Student: One glutamate stands out on this helical surface, a charge among alanines and leucines. It belongs to a bacterial ABM domain-containing protein, our target: MVVLVAHAHIKPESLPAYLELATAMLAPSQAEEPCITYEFFQHPTDPNHIVFVEEWTTRAGLQDHFEMPHFKEFVKATAALVESSNIRIYEVAGHEDL

The starting binder is a nanobody: QVQLVESGGGLVQAGDSLRLSCAASGLTFSNYVMGWFRQAPGREREFVASILRSGFPLYGTDSVKGRFAISRDNAKNTMYLQMNSLKPEDTAVYYCAAAEYFSYDDDYDYWGQGTQVTVSS

The two are predicted to dock like this:
Amino acid sequence: MVVLVAHAHIKPESLPAYLELATAMLAPSQAEEPCITYEFFQHPTDPNHIVFVEEWTTRAGLQDHFEMPHFKEFVKATAALVESSNIRIYEVAGHEDL
Amino acid sequence: QVQLVESGGGLVQAGDSLRLSCAASGLTFSNYVMGWFRQAPGREREFVASILRSGFPLYGTDSVKGRFAISRDNAKNTMYLQMNSLKPEDTAVYYCAAAEYFSYDDDYDYWGQGTQVTVSS
Repeated sequence: MVVLVAHAHIKPESLPAYLELATAMLAPSQAEEPCITYEFFQHPTDPNHIVFVEEWTTRAGLQDHFEMPHFKEFVKATAALVESSNIRIYEVAGHEDL
Repeated sequence: QVQLVESGGGLVQAGDSLRLSCAASGLTFSNYVMGWFRQAPGREREFVASILRSGFPLYGTDSVKGRFAISRDNAKNTMYLQMNSLKPEDTAVYYCAAAEYFSYDDDYDYWGQGTQVTVSS
């Protein structure tokens, strides 16, 4: 299992467009078989700070997601809307629900 | 029934301007991404411009950027394409399209019948 955490800092004037495009990613990404969780959140005191939290069954499954048409279109459409971003992938041995 | 009806096409000379309109009915217009595509004879349909539900415009090529302006009026259920500094290479049938989600590809849910734009040198 892998967990992906992506931080994006959106240009202020571009936030409404970014949120619309990011929302459009939810359904097709969640429909991918290796997808466990696919969500994004807005920072409570910095509305231009968006965080994606994703869980995938395998690192290979996450790589397949990067090759999907909806992912490539998202990257293309949002490239000019983002000031900065960073992505971290965690390889995990397991999880526990409390 | 969803209907998209383009208008405003015609024959113009290079350097002229045209404004295309797309009137929509049978859908909740504000819930749709609206787009313009064009097809010249013997060529594949290409993306021209799209306007998101938020009103944010997206343009296809650099040759369109700065010359064309897409807009929408949700109160009139109408999308527009203002085309300035027209060139002979802009000659095509222009199609209005609507979808729930943006795409650069011609994978939209609803299409108009098209309006001819012809630019003479």

How do they meet?

Tutor: Structures and outcomes here are all computed, with binding judged from predicted complexes rather than measured. Numbering runs sequentially along each chain, not by an antibody scheme. Your glutamate, the target's Glu20, hydrogen-bonds with the binder's CDR2 loop, while CDR3 lies near the target's Ala24, Glu73 and Ala77. Each mutant is compared with the incumbent, the best design so far.

Student: All swaps are in the binder, then. What about serine 103 to tyrosine with tyrosine 104 to threonine?

Tutor: That is expected to reduce affinity. In CDR3, Ser103 hydrogen-bonded to the target's Glu73, and Tyr104 rested on its Lys76 and Ala77. The mutant cannot be placed reliably, so its contacts are unknown.

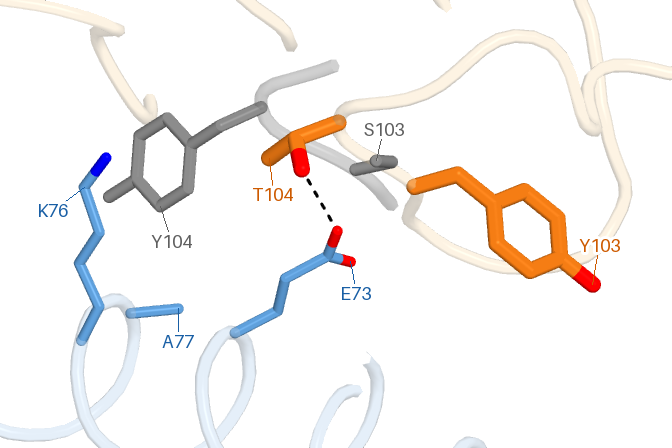
Tyrosine 104 to threonine and serine 103 to tyrosine near Glu73, Lys76 and Ala77, with old side chains gray, new ones orange and target residues blue. These views use one predicted model apiece and draw its polar contacts as dashes; some don't hold up in repeat predictions, and the text doesn't count them.

Student: And phenylalanine 102 to leucine with tyrosine 104 to leucine?

Tutor: Again, affinity is predicted to fall, and the placement is uncertain. Phe102 covered the target's Leu21 and Ala77; leucines may offer too little surface to replace two rings.

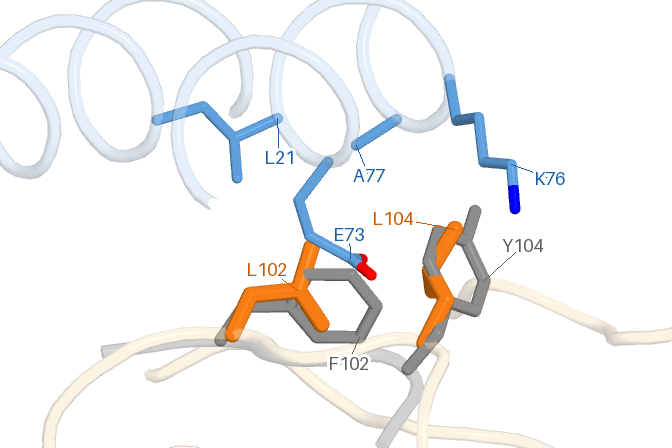
Tyrosine 104 to leucine and phenylalanine 102 to leucine near Leu21, Glu73, Lys76 and Ala77.

Student: In CDR2, leucine 52 to lysine and serine 54 to lysine?

Tutor: Expect reduced affinity, with no dependable model of the complex. Lysines might seem to suit Glu20, but Leu52 also touched the target's nonpolar Ala17 and Leu21, and Ser54 sat against its Pro16. Long, charged chains probably fit poorly there.

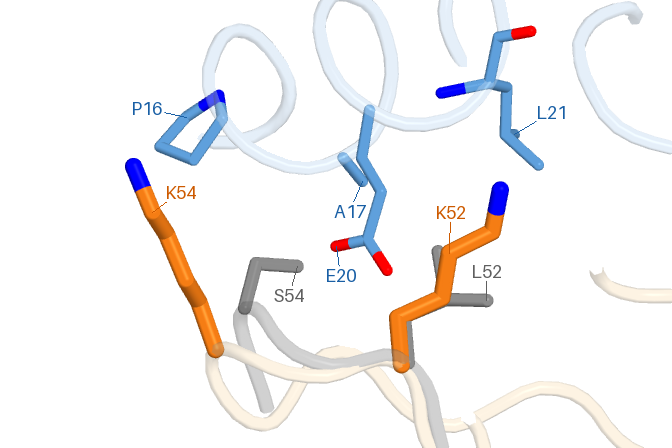
Leucine 52 to lysine and serine 54 to lysine, overlaid on the earlier pose near Pro16, Ala17, Glu20 and Leu21.

Student: Leucine 52 to lysine, leucine 58 to phenylalanine and tyrosine 101 to glutamine?

Tutor: These too are expected to reduce affinity. Leu58 grazed the target's Ala77, and Tyr101 leaned on its Ala24. Lys52 is a recurring suspect, but the mutant's position is unresolved and no swap is isolated.

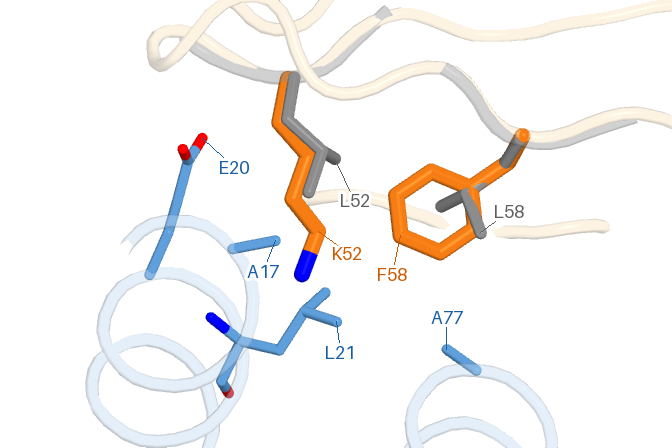
Leucine 52 to lysine and leucine 58 to phenylalanine, overlaid on the earlier pose near Ala17, Glu20, Leu21 and Ala77.

Student: Serine 54 to isoleucine, phenylalanine 56 to isoleucine and tyrosine 101 to histidine?

Tutor: Predicted affinity drops, and no clear binding mode emerges. Phe56 reached the target's Ala17 and Leu81; branched isoleucines may lack that reach at 56 and crowd position 54.

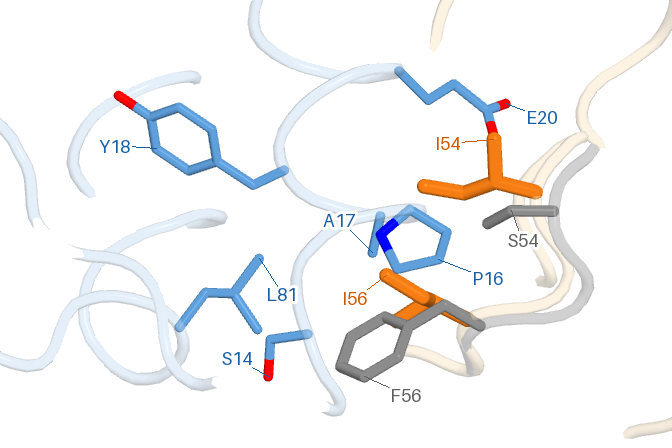
Serine 54 to isoleucine and phenylalanine 56 to isoleucine, overlaid on the earlier pose near Pro16, Ala17, Glu20 and Leu81.

Student: Arginine 53 to lysine alone?

Tutor: This is expected to enhance affinity, making it the incumbent. Lys53 keeps the packing and backbone hydrogen bond with Glu20 but loses arginine's salt bridge. The contacts don't explain the gain.

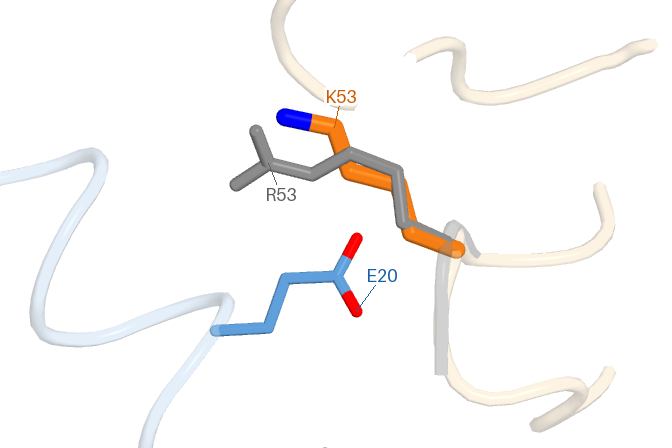
Arginine 53 to lysine beside Glu20.

Student: Serine 54 to arginine with tyrosine 101 to lysine?

Tutor: A large reduction in affinity is expected. Ser54's hydroxyl bond to Glu20 goes, and the complex becomes uncertain. Bulk beside Pro16 may again be the trouble, though Lys101 could contribute.

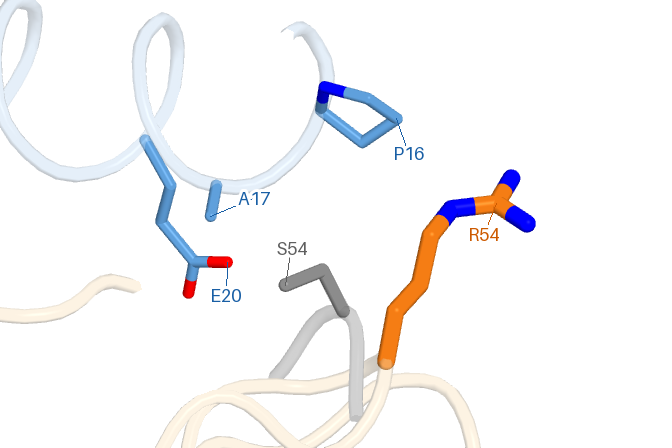
Serine 54 to arginine near Pro16, Ala17 and Glu20.

Student: Valine 33 to threonine, serine 54 to aspartate and leucine 58 to glutamine?

Tutor: Predicted affinity falls sharply, with no trustworthy placement. Val33, in CDR1, only brushed Glu20. Aspartate could repel that glutamate, while glutamine makes Leu58's nonpolar contact with Ala77 less likely.

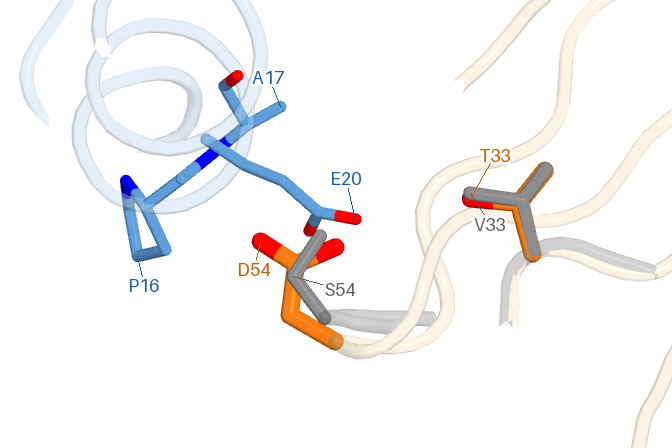
Serine 54 to aspartate and valine 33 to threonine, overlaid on the earlier pose near Pro16, Ala17 and Glu20.

Student: Just valine 33 to arginine?

Tutor: That alone is expected to reduce affinity greatly. Despite Glu20's opposite charge nearby, the binder finds no convincing position. Perhaps there is no room for arginine.

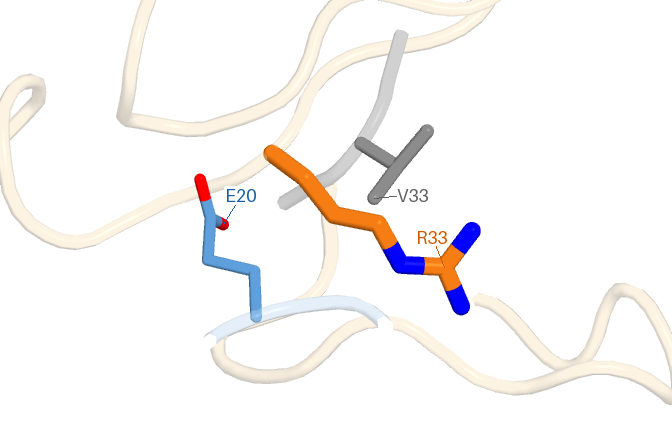
Valine 33 to arginine near Glu20.

Student: Phenylalanine 56 to glutamate, serine 103 to aspartate and tyrosine 104 to threonine?

Tutor: Together they should greatly reduce predicted affinity, and the arrangement is unresolved. Two contacting rings disappear, and acids replace residues facing the target's oily Leu81 and acidic Glu73, both plausible mismatches.

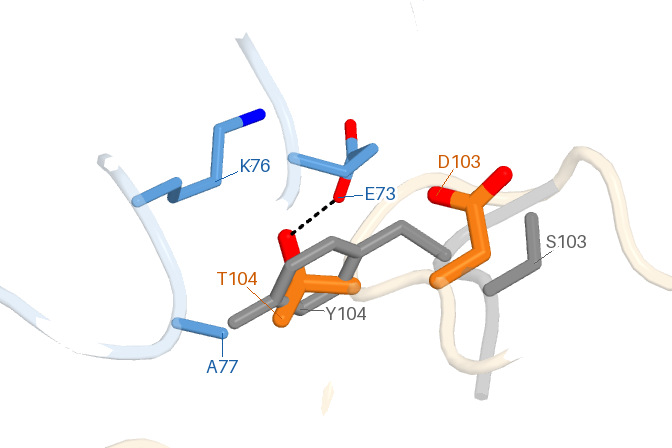
Tyrosine 104 to threonine and serine 103 to aspartate near Glu73, Lys76 and Ala77.

Student: Serine 54 to alanine with tyrosine 104 to phenylalanine?

Tutor: The pair is expected to enhance affinity greatly and becomes the incumbent. Ala54 keeps Pro16 and the backbone bond to Glu20, and adds Ala17. Where Tyr104 lay on the target's Glu73, Lys76 and Ala77, Phe104 nestles among Ala24, Met25, His70, Glu73 and Phe74. The binder's Phe56 gains Leu21, and Phe102 replaces Tyr101 on Ala24. Shedding two hydroxyls may allow closer nonpolar packing, though neither swap earns sole credit.

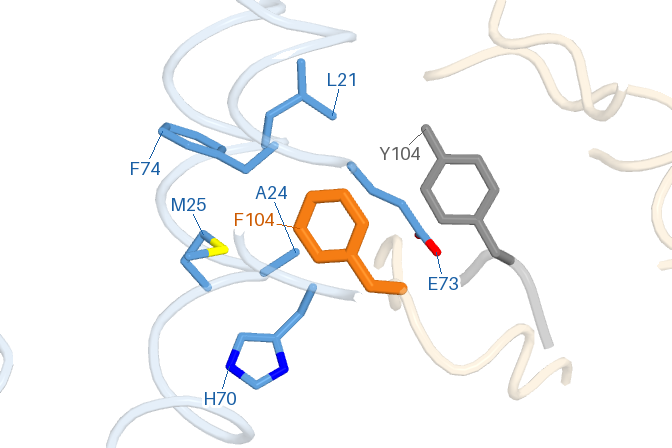
Tyrosine 104 to phenylalanine among Leu21, Ala24, Met25, His70, Glu73 and Phe74, with the old binder overlaid on the new pose.

Student: Alanine 54 to serine with leucine 58 to methionine?

Tutor: Affinity is expected to drop steeply. Ser54 loses Ala17 without regaining its hydroxyl bond, and Met58 settles on Ala77. The binder shifts: Phe56 leaves Leu21, and Phe102 and Phe104 leave Ala24. Either swap might disturb the fit.

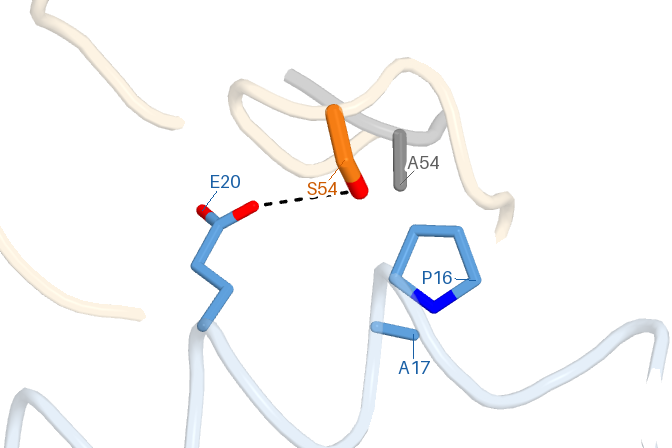
Alanine 54 to serine near Pro16, Ala17 and Glu20.

Student: Valine 33 to alanine, glutamate 100 to arginine and aspartate 105 to tyrosine?

Tutor: Enhanced affinity is expected, so all three carry forward. Asp105 had no lasting partner, whereas Tyr105 lies against the target's Pro28, Pro69 and His70, hydrogen-bonding to His70's backbone and side chain. Leu58 and Phe104 also gain packing with Leu21. Tyrosine seems the likeliest contributor, since Ala33 only skims Glu20 and Arg100 makes no consistent contact.

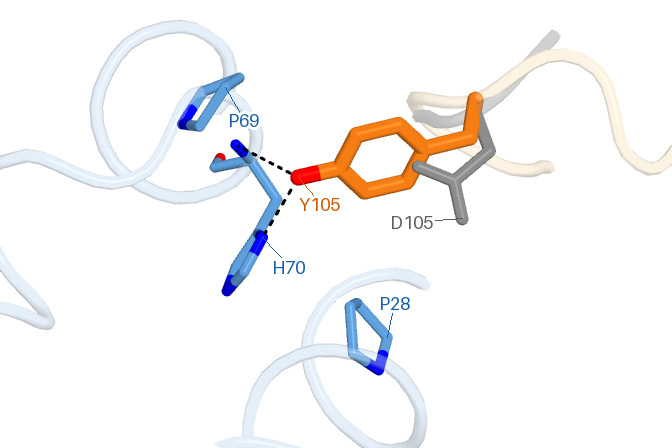
Aspartate 105 to tyrosine near Pro28, Pro69 and His70.

Student: Asparagine 31 to glutamine, lysine 53 to arginine and tyrosine 105 to glycine?

Tutor: This mutant is expected to reduce affinity. Position 31 stays unengaged, and glycine forfeits all of Tyr105's contacts. Salt bridges from the binder's Arg53 to Glu20 and its Asp62 to Lys76 apparently don't compensate.

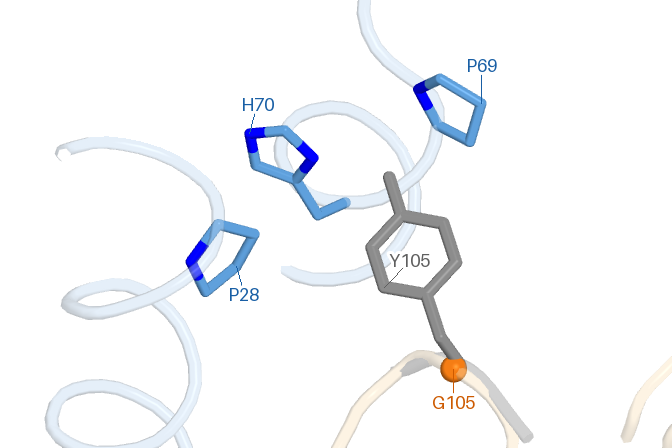
Tyrosine 105 to glycine near Pro28, Pro69 and His70.

Student: Phenylalanine 56 to methionine with tyrosine 101 to isoleucine?

Tutor: They are expected to enhance affinity and join the incumbent. Met56 meets the same target residues as phenylalanine: Ala17, Leu21, Ala77 and Leu81. Ile101 brushes Thr23 and Ala24, which Tyr101 no longer held, while Leu58 loses its packing on Leu21. Flexible methionine may fit better, but the contacts leave the cause open.

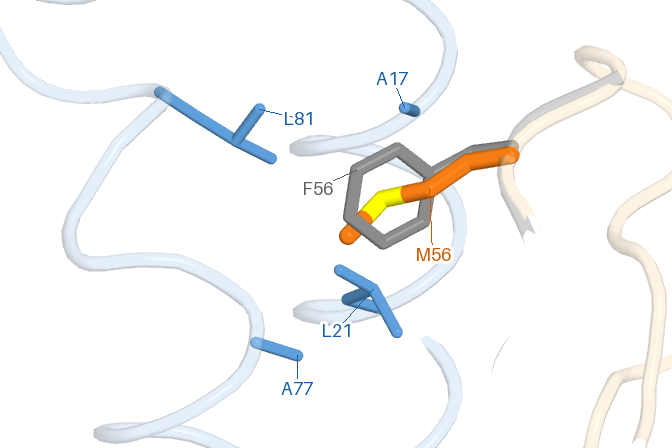
Phenylalanine 56 to methionine among Ala17, Leu21, Ala77 and Leu81.

Student: Isoleucine 101 to tyrosine, phenylalanine 102 to asparagine and tyrosine 105 to arginine?

Tutor: Much lower affinity is predicted. Tyr101 makes no stable contact, Asn102 only grazes Ala24 where phenylalanine covered it and Leu21, and Arg105 trades the His70 patch for a faint touch on Glu73. Losing both rings probably costs most.

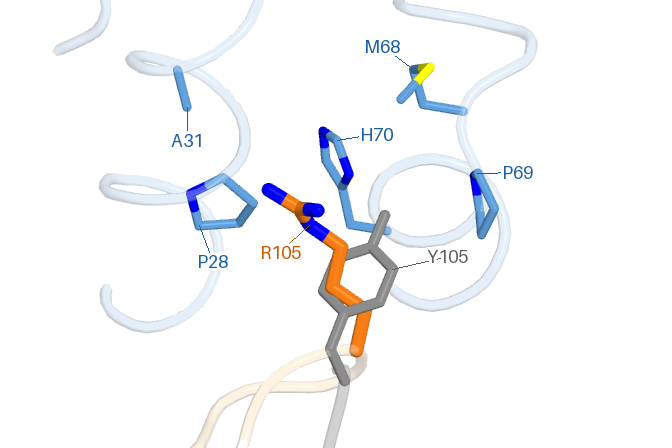
Tyrosine 105 to arginine near Pro28, Pro69 and His70.

Student: Leucine 52 to isoleucine with tyrosine 105 to phenylalanine?

Tutor: That is expected to reduce affinity. Ile52 keeps leucine's partners. Phe105 retains Pro28 and His70 but loses Pro69 and both hydrogen bonds, suggesting the hydroxyl matters, although isoleucine's shape could too.

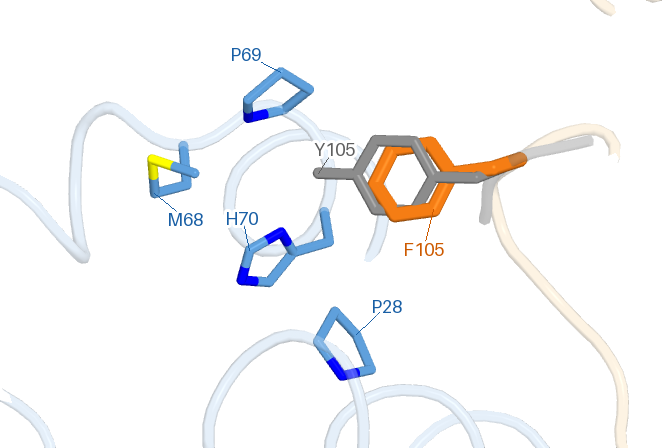
Tyrosine 105 to phenylalanine near Pro28, Met68, Pro69 and His70.

Student: Which design comes out best?

Tutor: The incumbent carrying Ala33, Lys53, Ala54, Met56, Arg100, Ile101, Phe104 and Tyr105. Its interface is confidently modelled, and its predicted affinity far exceeds the start's: QVQLVESGGGLVQAGDSLRLSCAASGLTFSNYAMGWFRQAPGREREFVASILKAGMPLYGTDSVKGRFAISRDNAKNTMYLQMNSLKPEDTAVYYCAAARIFSFYDDYDYWGQGTQVTVSS

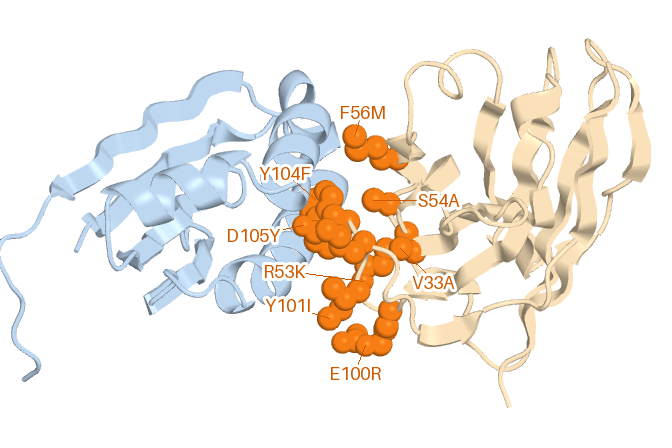
The final complex, target pale blue and binder pale orange, with side chains that differ from the start as orange spheres.

Student: So what does this target want?

Tutor: The predictions favor nonpolar packing with a few well-placed hydrogen bonds. In CDR2, that means leucine at 52 and methionine at 56 over the target's Ala17 and Leu21, with lysine at 53 and little alanine at 54 holding Glu20 through their backbones. In CDR3, they favor phenylalanine at 102 on Leu21 and Ala24, another at 104 between Met25 and Phe74, and tyrosine at 105 bonding to His70.

They disfavor arginine at 33 and, judging from combined swaps, bulk at 54, charge at 52, 54 or 56, and losing the rings at 102, 104 or 105. Adding positive charge simply because Glu20 is nearby finds no support.